Scientist: The target is a bacterial transposase DDE domain-containing protein, possibly a single domain of it: MDFIPGRKNPKKNVAKKYYLCKSVYLYIDMGTDMTASALRKQIQELQWEAAGLLGLIKQRRPFIRGIVYPLRRKCGKTVCRCQEGHLHESWVLSVPAQGGKRMRTVPRGKRLTWQSLAGRYRRFRRARARLVKLFAAIIKLIDELERERTVSPPP

The starting binder is a nanobody, numbered sequentially rather than by an antibody scheme: EVQLVESGGGLVQAGGSLRLSCAASGRDLEDYIFGWFRQAPGKERTFVARIPWIVDVTYYADSVKGRFTISRDNAKNTVYLQMNSLKPEDTAIYYCAAFNTLDPGKRDFYWGQGTQVTVSS

Co-folded model of the target and the binder:
Amino acid sequence: MDFIPGRKNPKKNVAKKYYLCKSVYLYIDMGTDMTASALRKQIQELQWEAAGLLGLIKQRRPFIRGIVYPLRRKCGKTVCRCQEGHLHESWVLSVPAQGGKRMRTVPRGKRLTWQSLAGRYRRFRRARARLVKLFAAIIKLIDELERERTVSPPP
Amino acid sequence: EVQLVESGGGLVQAGGSLRLSCAASGRDLEDYIFGWFRQAPGKERTFVARIPWIVDVTYYADSVKGRFTISRDNAKNTVYLQMNSLKPEDTAIYYCAAFNTLDPGKRDFYWGQGTQVTVSS
Repeated sequence: MDFIPGRKNPKKNVAKKYYLCKSVYLYIDMGTDMTASALRKQIQELQWEAAGLLGLIKQRRPFIRGIVYPLRRKCGKTVCRCQEGHLHESWVLSVPAQGGKRMRTVPRGKRLTWQSLAGRYRRFRRARARLVKLFAAIIKLIDELERERTVSPPP
Repeated sequence: EVQLVESGGGLVQAGGSLRLSCAASGRDLEDYIFGWFRQAPGKERTFVARIPWIVDVTYYADSVKGRFTISRDNAKNTVYLQMNSLKPEDTAIYYCAAFNTLDPGKRDFYWGQGTQVTVSS
């Protein structure tokens, strides 16, 4: 699908608006169903994006909830260097819980694995949120297409 | 708002390869589909390839399938177009674009300044 939108106030770029996308908007300039053709093409573009996001949602790879980050703290031992300002650094998984956060120390050598698992969860949640918006937009376009297709009963 | 800067264009012999880069900056890049378009002398700008920011699905114009590959590196905020088996017909100014399909009426489409690719016989 060729989709070349215009940019607001581009200085050297002549692509400005939907109406300059010849492969998409030549239909739009060609008669009485111009708006309906634009609606159909927009629905098709949202379908393509949604299919990609649903592919991500359906992946089998596991994930974990939370954020992996470094945490620096003192250990409380009287002979430790952290009493001199050299804080211990460990990596933790922070998970939201009732009344705050629940923390788990990341096992040594597992940081990248846990970061990957947590990152996968973040992408899943972003994809889900995007899909909610895409489906809502598709429904609105369907409602507009209904209006564009509705006619009075013929005599 | 999204800002886009292309680089990597140049002169190359037919059959050669080039890799274009598009550095993206701005807010909410995850809401955008990124793409490459091109404009040959005296012709209209045409679609080449596109990829959303958050999923690894791609779409190509028929004229470039099998020869061009769009990709991205989210850590570097960069979209790439690997162009192989270049032909003189690929000579054009190549533009990076970012667009959000959720609000077509706002025309929140962003373009780079373009980078020239010239393929000699």

Where do they meet?

Colleague: On a helical surface. The binder's CDR2 covers target W48, G52, L53 and L56, acidic CDR1 residues pair with target R126 and R130, and CDR3 reaches from target Q42 and E49 to L134. All structures and binding effects here are computed predictions, not measurements.

Scientist: What does R107L in CDR3 do?

Colleague: It is predicted to be tolerated, with no gain. The arginine only grazes target K17, and leucine finds no lasting partner. The pose shifts, trading a hydrogen bond to target E49 for other contacts. The starting design remains the parent, the best so far on which each variant is built.

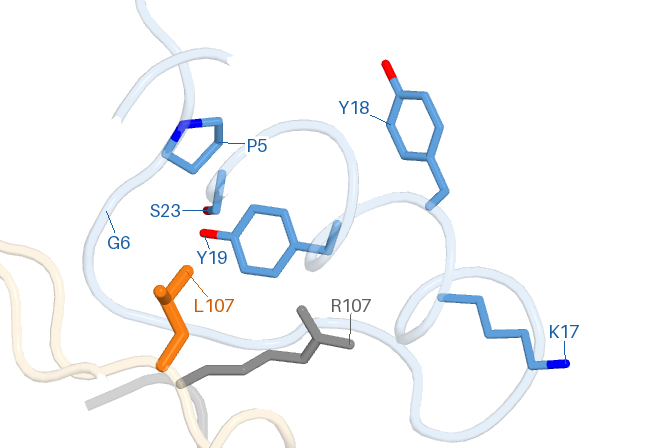
R107L near target K17, Y18 and Y19, with the old side chain gray, the new one orange and target residues blue. These views use one predicted model apiece and draw its polar contacts as dashes; the text follows the consensus of the predictions, so the two can differ.

Scientist: And T58D in CDR2, with P104G and F109P in CDR3?

Colleague: Together they are predicted to be severely damaging, leaving no reliable pose. In the parent, P104 rests against target Q42, T58 brushes target W48, and F109 has no stable contact. Removing one proline and adding another may reshape CDR3, but no single edit can be blamed.

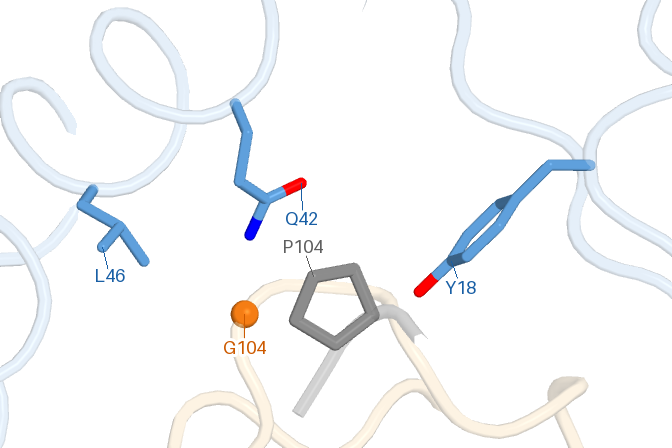
P104G laid onto the parent's pose, near target Y18, Q42 and L46.

Scientist: What about K106T with Y110D?

Colleague: The pair is predicted to impair binding greatly, and the binder cannot be placed with confidence. Neither CDR3 residue steadily touches the target in the parent, so contacts don't explain the loss.

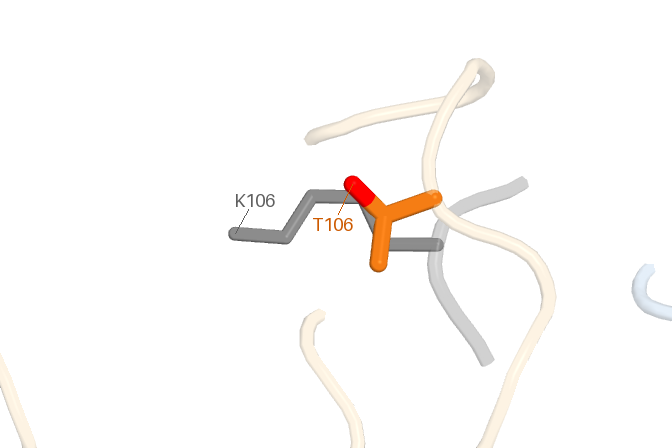
K106T, with no target residue close enough to draw.

Scientist: How does R50L in CDR2 fare?

Colleague: It is predicted to be very damaging, with no dependable pose. Binder R50 forms a salt bridge with target E45 and lies against W48. Leucine is shorter and uncharged, which suggests that this position needs reach, charge or both.

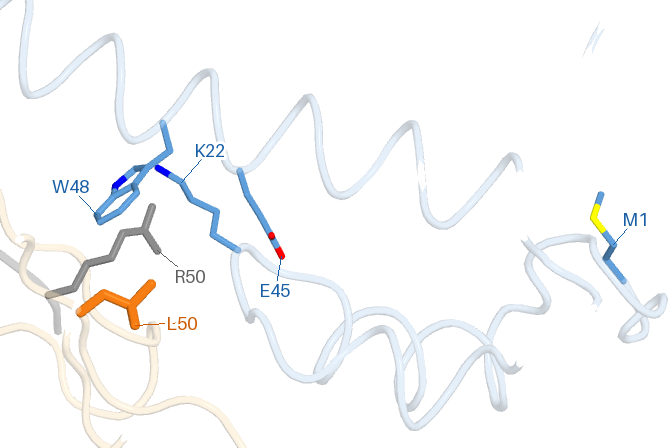
R50L near target E45 and W48.

Scientist: Suppose R107L is combined with D31E in CDR1?

Colleague: That is predicted to impair binding. Binder E31 keeps the backbone hydrogen bond to target R130, but its salt bridge moves from R130 to K133 as the pose shifts. L107 again lacks a steady partner. Since R107L alone is tolerated, the longer acid is the likelier cause.

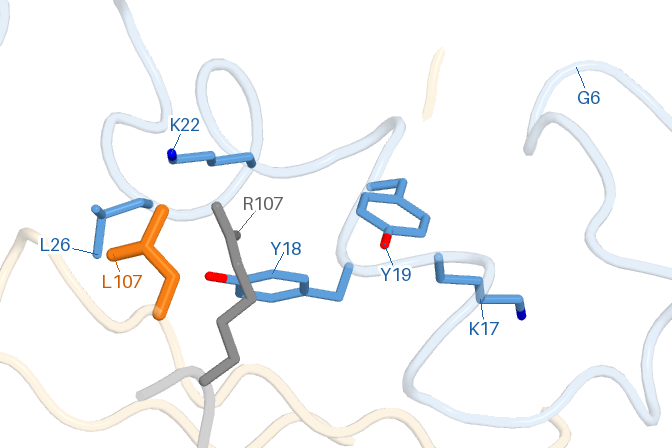
R107L near target K17, K22 and L26.

Scientist: And T101S in CDR3?

Colleague: It is predicted to improve binding, and this variant becomes the parent. Serine keeps the hydrogen bond to target E49, gives up a backbone bond to Q42 and gains a bond to R130. Without threonine's methyl group, the hydroxyl may fit more easily between these oppositely charged side chains.

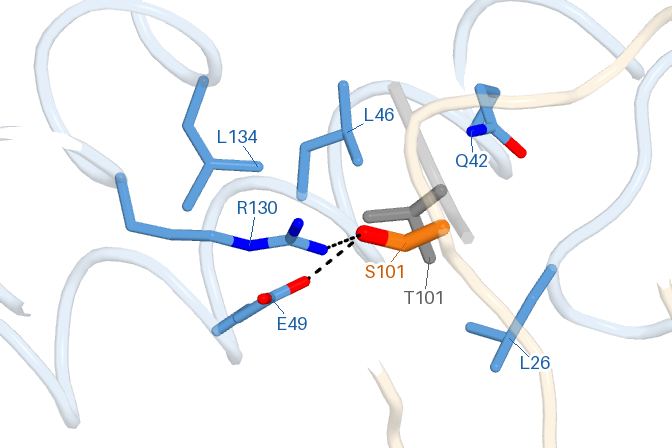
T101S among target Q42, E49 and R130.

Scientist: What does S101K do at the same position?

Colleague: Lysine is predicted to be highly damaging, and no credible pose remains. Its long, positive side chain probably cannot fit where serine links target E49 and R130, and the arginine may repel it.

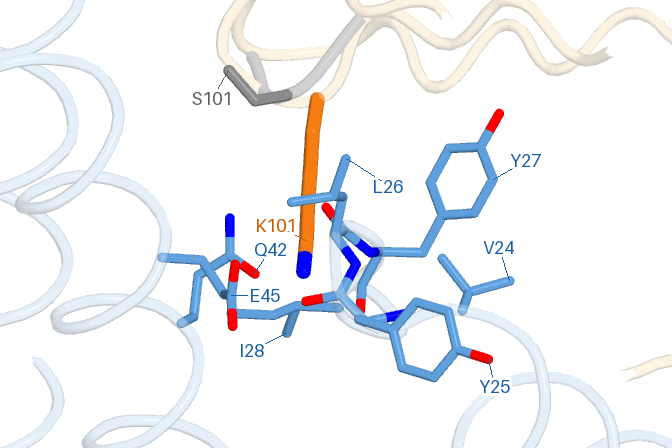
S101K laid onto the parent's pose, near target Y27, Q42 and E45.

Scientist: How about F99Y in CDR3?

Colleague: Predicted binding is essentially unchanged, so the parent stays. Neither ring holds a steady target contact, although a shift in pose gives binder T58 a backbone hydrogen bond to target W48.

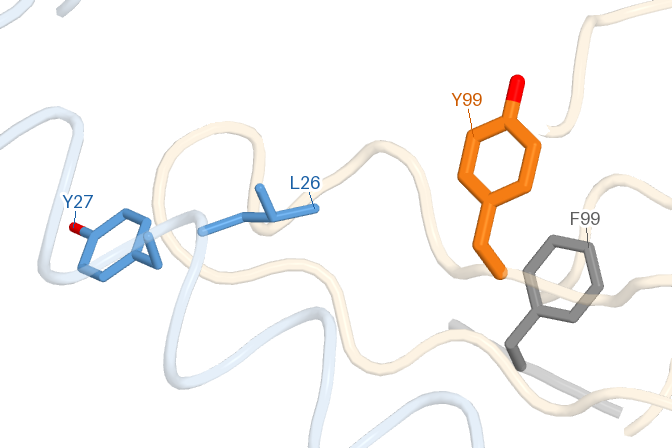
F99Y near target L26 and Y27.

Scientist: And F99Y together with I54L in CDR2?

Colleague: The combination is predicted to be advantageous, and both edits carry forward. Where isoleucine touches target L53, leucine also reaches R126 and A127. Binder Y99 now lies against target E45 and hydrogen-bonds to it, while I33 meets target E49 and T58 bonds to target W48. Leucine's different branching may seat the binder so that tyrosine becomes useful, but I54L is never seen alone.

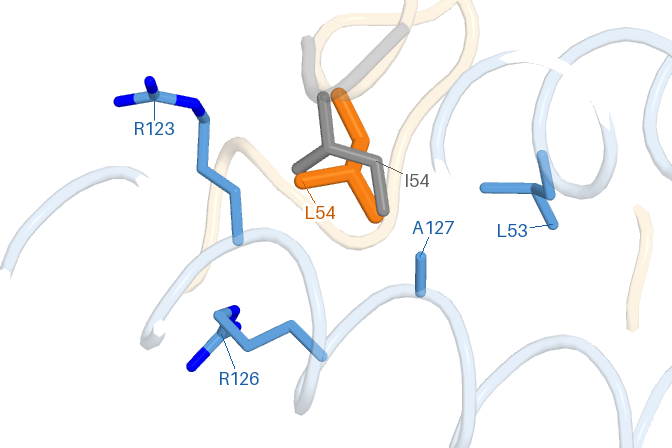
I54L among target L53, R123, R126 and A127.

Scientist: What happens with V55G and V57D in CDR2?

Colleague: They are predicted to impair binding severely, with no trustworthy pose. The two valines cover target W48, G52, L53 and L56. Glycine removes a side chain and aspartate brings charge to this nonpolar patch, so either could be responsible.

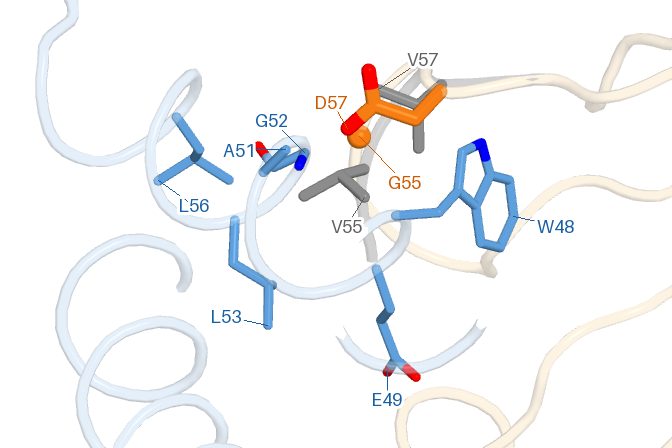
V57D and V55G laid onto the parent's pose, near target W48, G52, L53 and L56.

Scientist: What of V57S, P104V and F109Y?

Colleague: These are predicted to be tolerated, but they don't displace the parent. S57 keeps target W48 and loses G52. V104 reaches target L141, whereas this parent's proline has no steady partner, and Y109 skims target D2 and I4. Binder R50 also recovers its salt bridge to target E45, absent in this parent. Gains and losses may cancel.

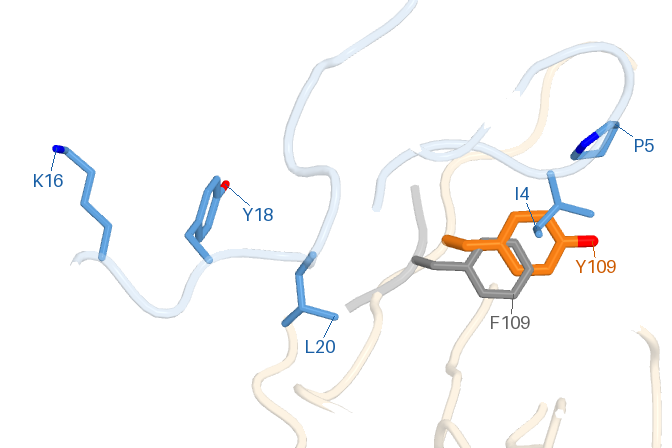
F109Y near target I4, P5 and Y18.

Scientist: And Y59H in CDR2, with G105E and Y110T in CDR3?

Colleague: The predicted effect is neutral, and the parent stands. Histidine's ring lies against target W48 as tyrosine's does, and neither CDR3 position gains a lasting contact. Position 110 evidently need not be aromatic, at least in this combination.

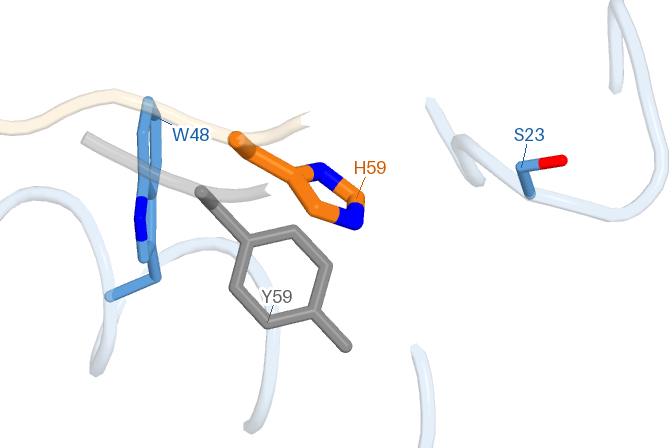
Y59H near target S23 and W48.

Scientist: What does F109Y do alone?

Colleague: It is predicted to be tolerated without benefit, so it isn't kept. Tyrosine settles against target F3, where phenylalanine has no stable partner. An added contact does not guarantee a better design.

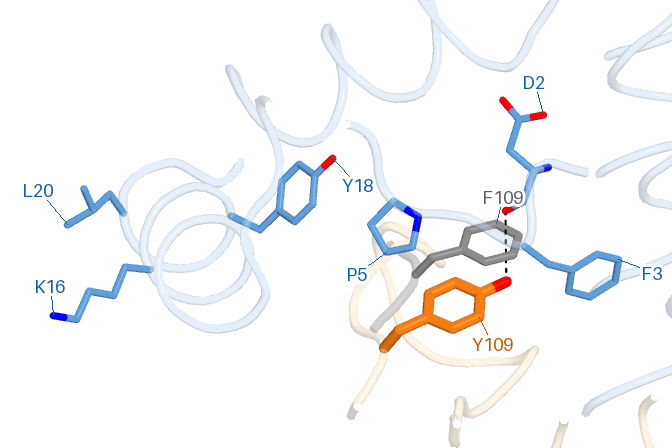
F109Y near target D2, F3 and P5.

Scientist: How about D31E, L54I and R107P?

Colleague: This set is predicted to be damaging, and the binder adopts a different pose. Residue 31 trades target R130 for a salt bridge with R123. Residue 54 leaves target L53, R126 and A127 for G55 and Q59, and residue 107 goes from grazing target Q42 to resting on Y25. With so much rearranged, the cause cannot be isolated.

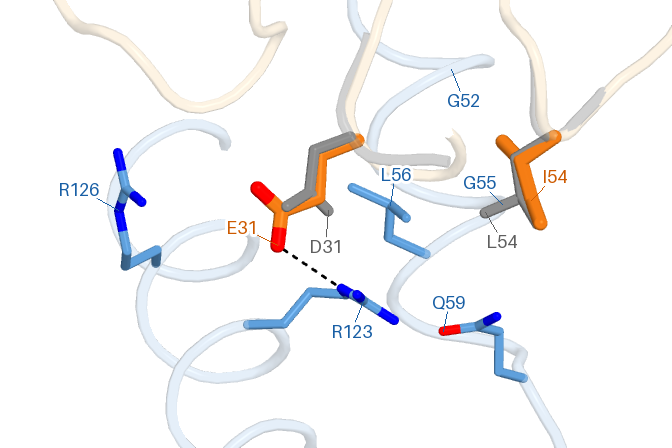
L54I and D31E, with the old binder laid onto the new pose, near target G55, Q59 and R123.

Scientist: And D31S, Y99S and L102A?

Colleague: They are predicted to impair binding sharply. S31 loses the backbone hydrogen bond to target R130, and S99 loses target E45. In CDR3, A102 still touches target K133 and L134 but no longer R130, and CDR2 sheds some packing on target W48 and L56. The smaller side chains probably leave the interface underfilled.

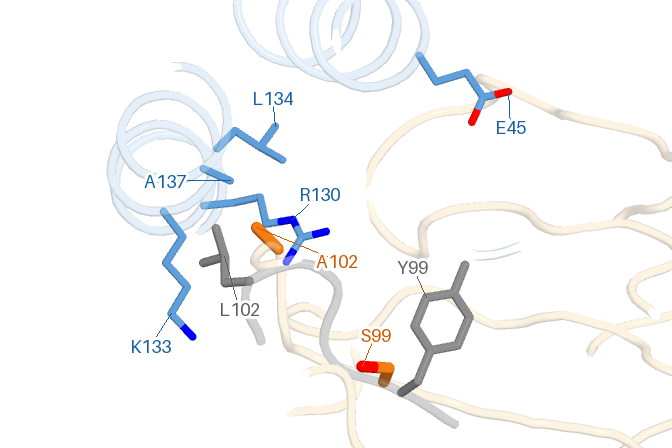
L102A and Y99S near target E45, R130, K133 and L134.

Scientist: What about V57T, T58P and Y59T in CDR2?

Colleague: Together they are predicted to improve binding, and all are kept. T57 only brushes target W48 and G52, P58 loses the backbone bond to W48, and T59 maintains packing on that tryptophan. Binder R50 regains its salt bridge with target E45, while I33 loses target E49. These contacts don't readily explain the gain. Proline may stiffen the backbone, but its effect isn't isolated.

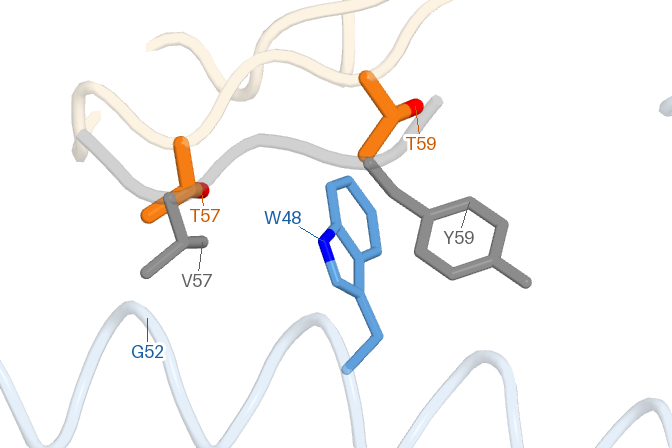
V57T and Y59T near target W48 and G52.

Scientist: Which design comes out best overall?

Colleague: That one, carrying I54L, V57T, T58P, Y59T, F99Y and T101S. It is predicted to bind far better than the start, with a confidently modelled interface: EVQLVESGGGLVQAGGSLRLSCAASGRDLEDYIFGWFRQAPGKERTFVARIPWLVDTPTYADSVKGRFTISRDNAKNTVYLQMNSLKPEDTAIYYCAAYNSLDPGKRDFYWGQGTQVTVSS

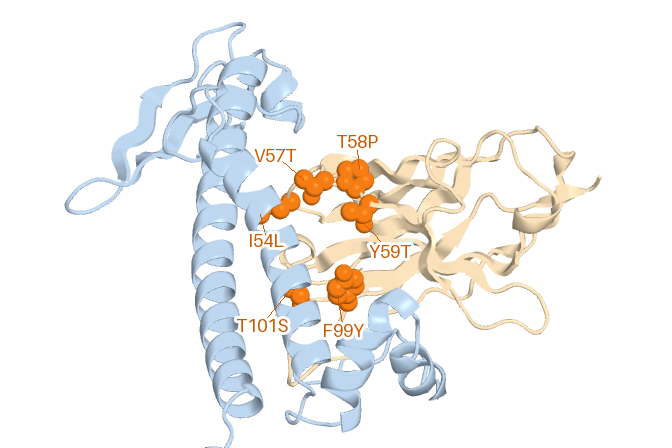
The final complex, with the target pale blue, the binder pale orange and side chains that differ from the start as orange spheres.

Scientist: So what does this target want from a binder?

Colleague: The predictions favor acids at binder 30 and 31, facing target R122, R126 and R130, with aspartate preferred at 31. They favor covering target W48 with binder I33, R50, P52 and T59, with R50 also pairing with target E45. Nonpolar L54 and V55 suit the patch around target L53. In CDR3, N100 and a small hydroxyl side chain at 101 hydrogen-bond to target R130, the latter also to E49, while L102 fills the space by target L46, R130, K133 and L134.

The predictions argue against leucine at binder 50 and lysine at 101. Less specifically, because the edits come in groups, they disfavor glycine and aspartate at 55 and 57, shrinking 31, 99 and 102 together, T58D with P104G and F109P, and K106T with Y110D.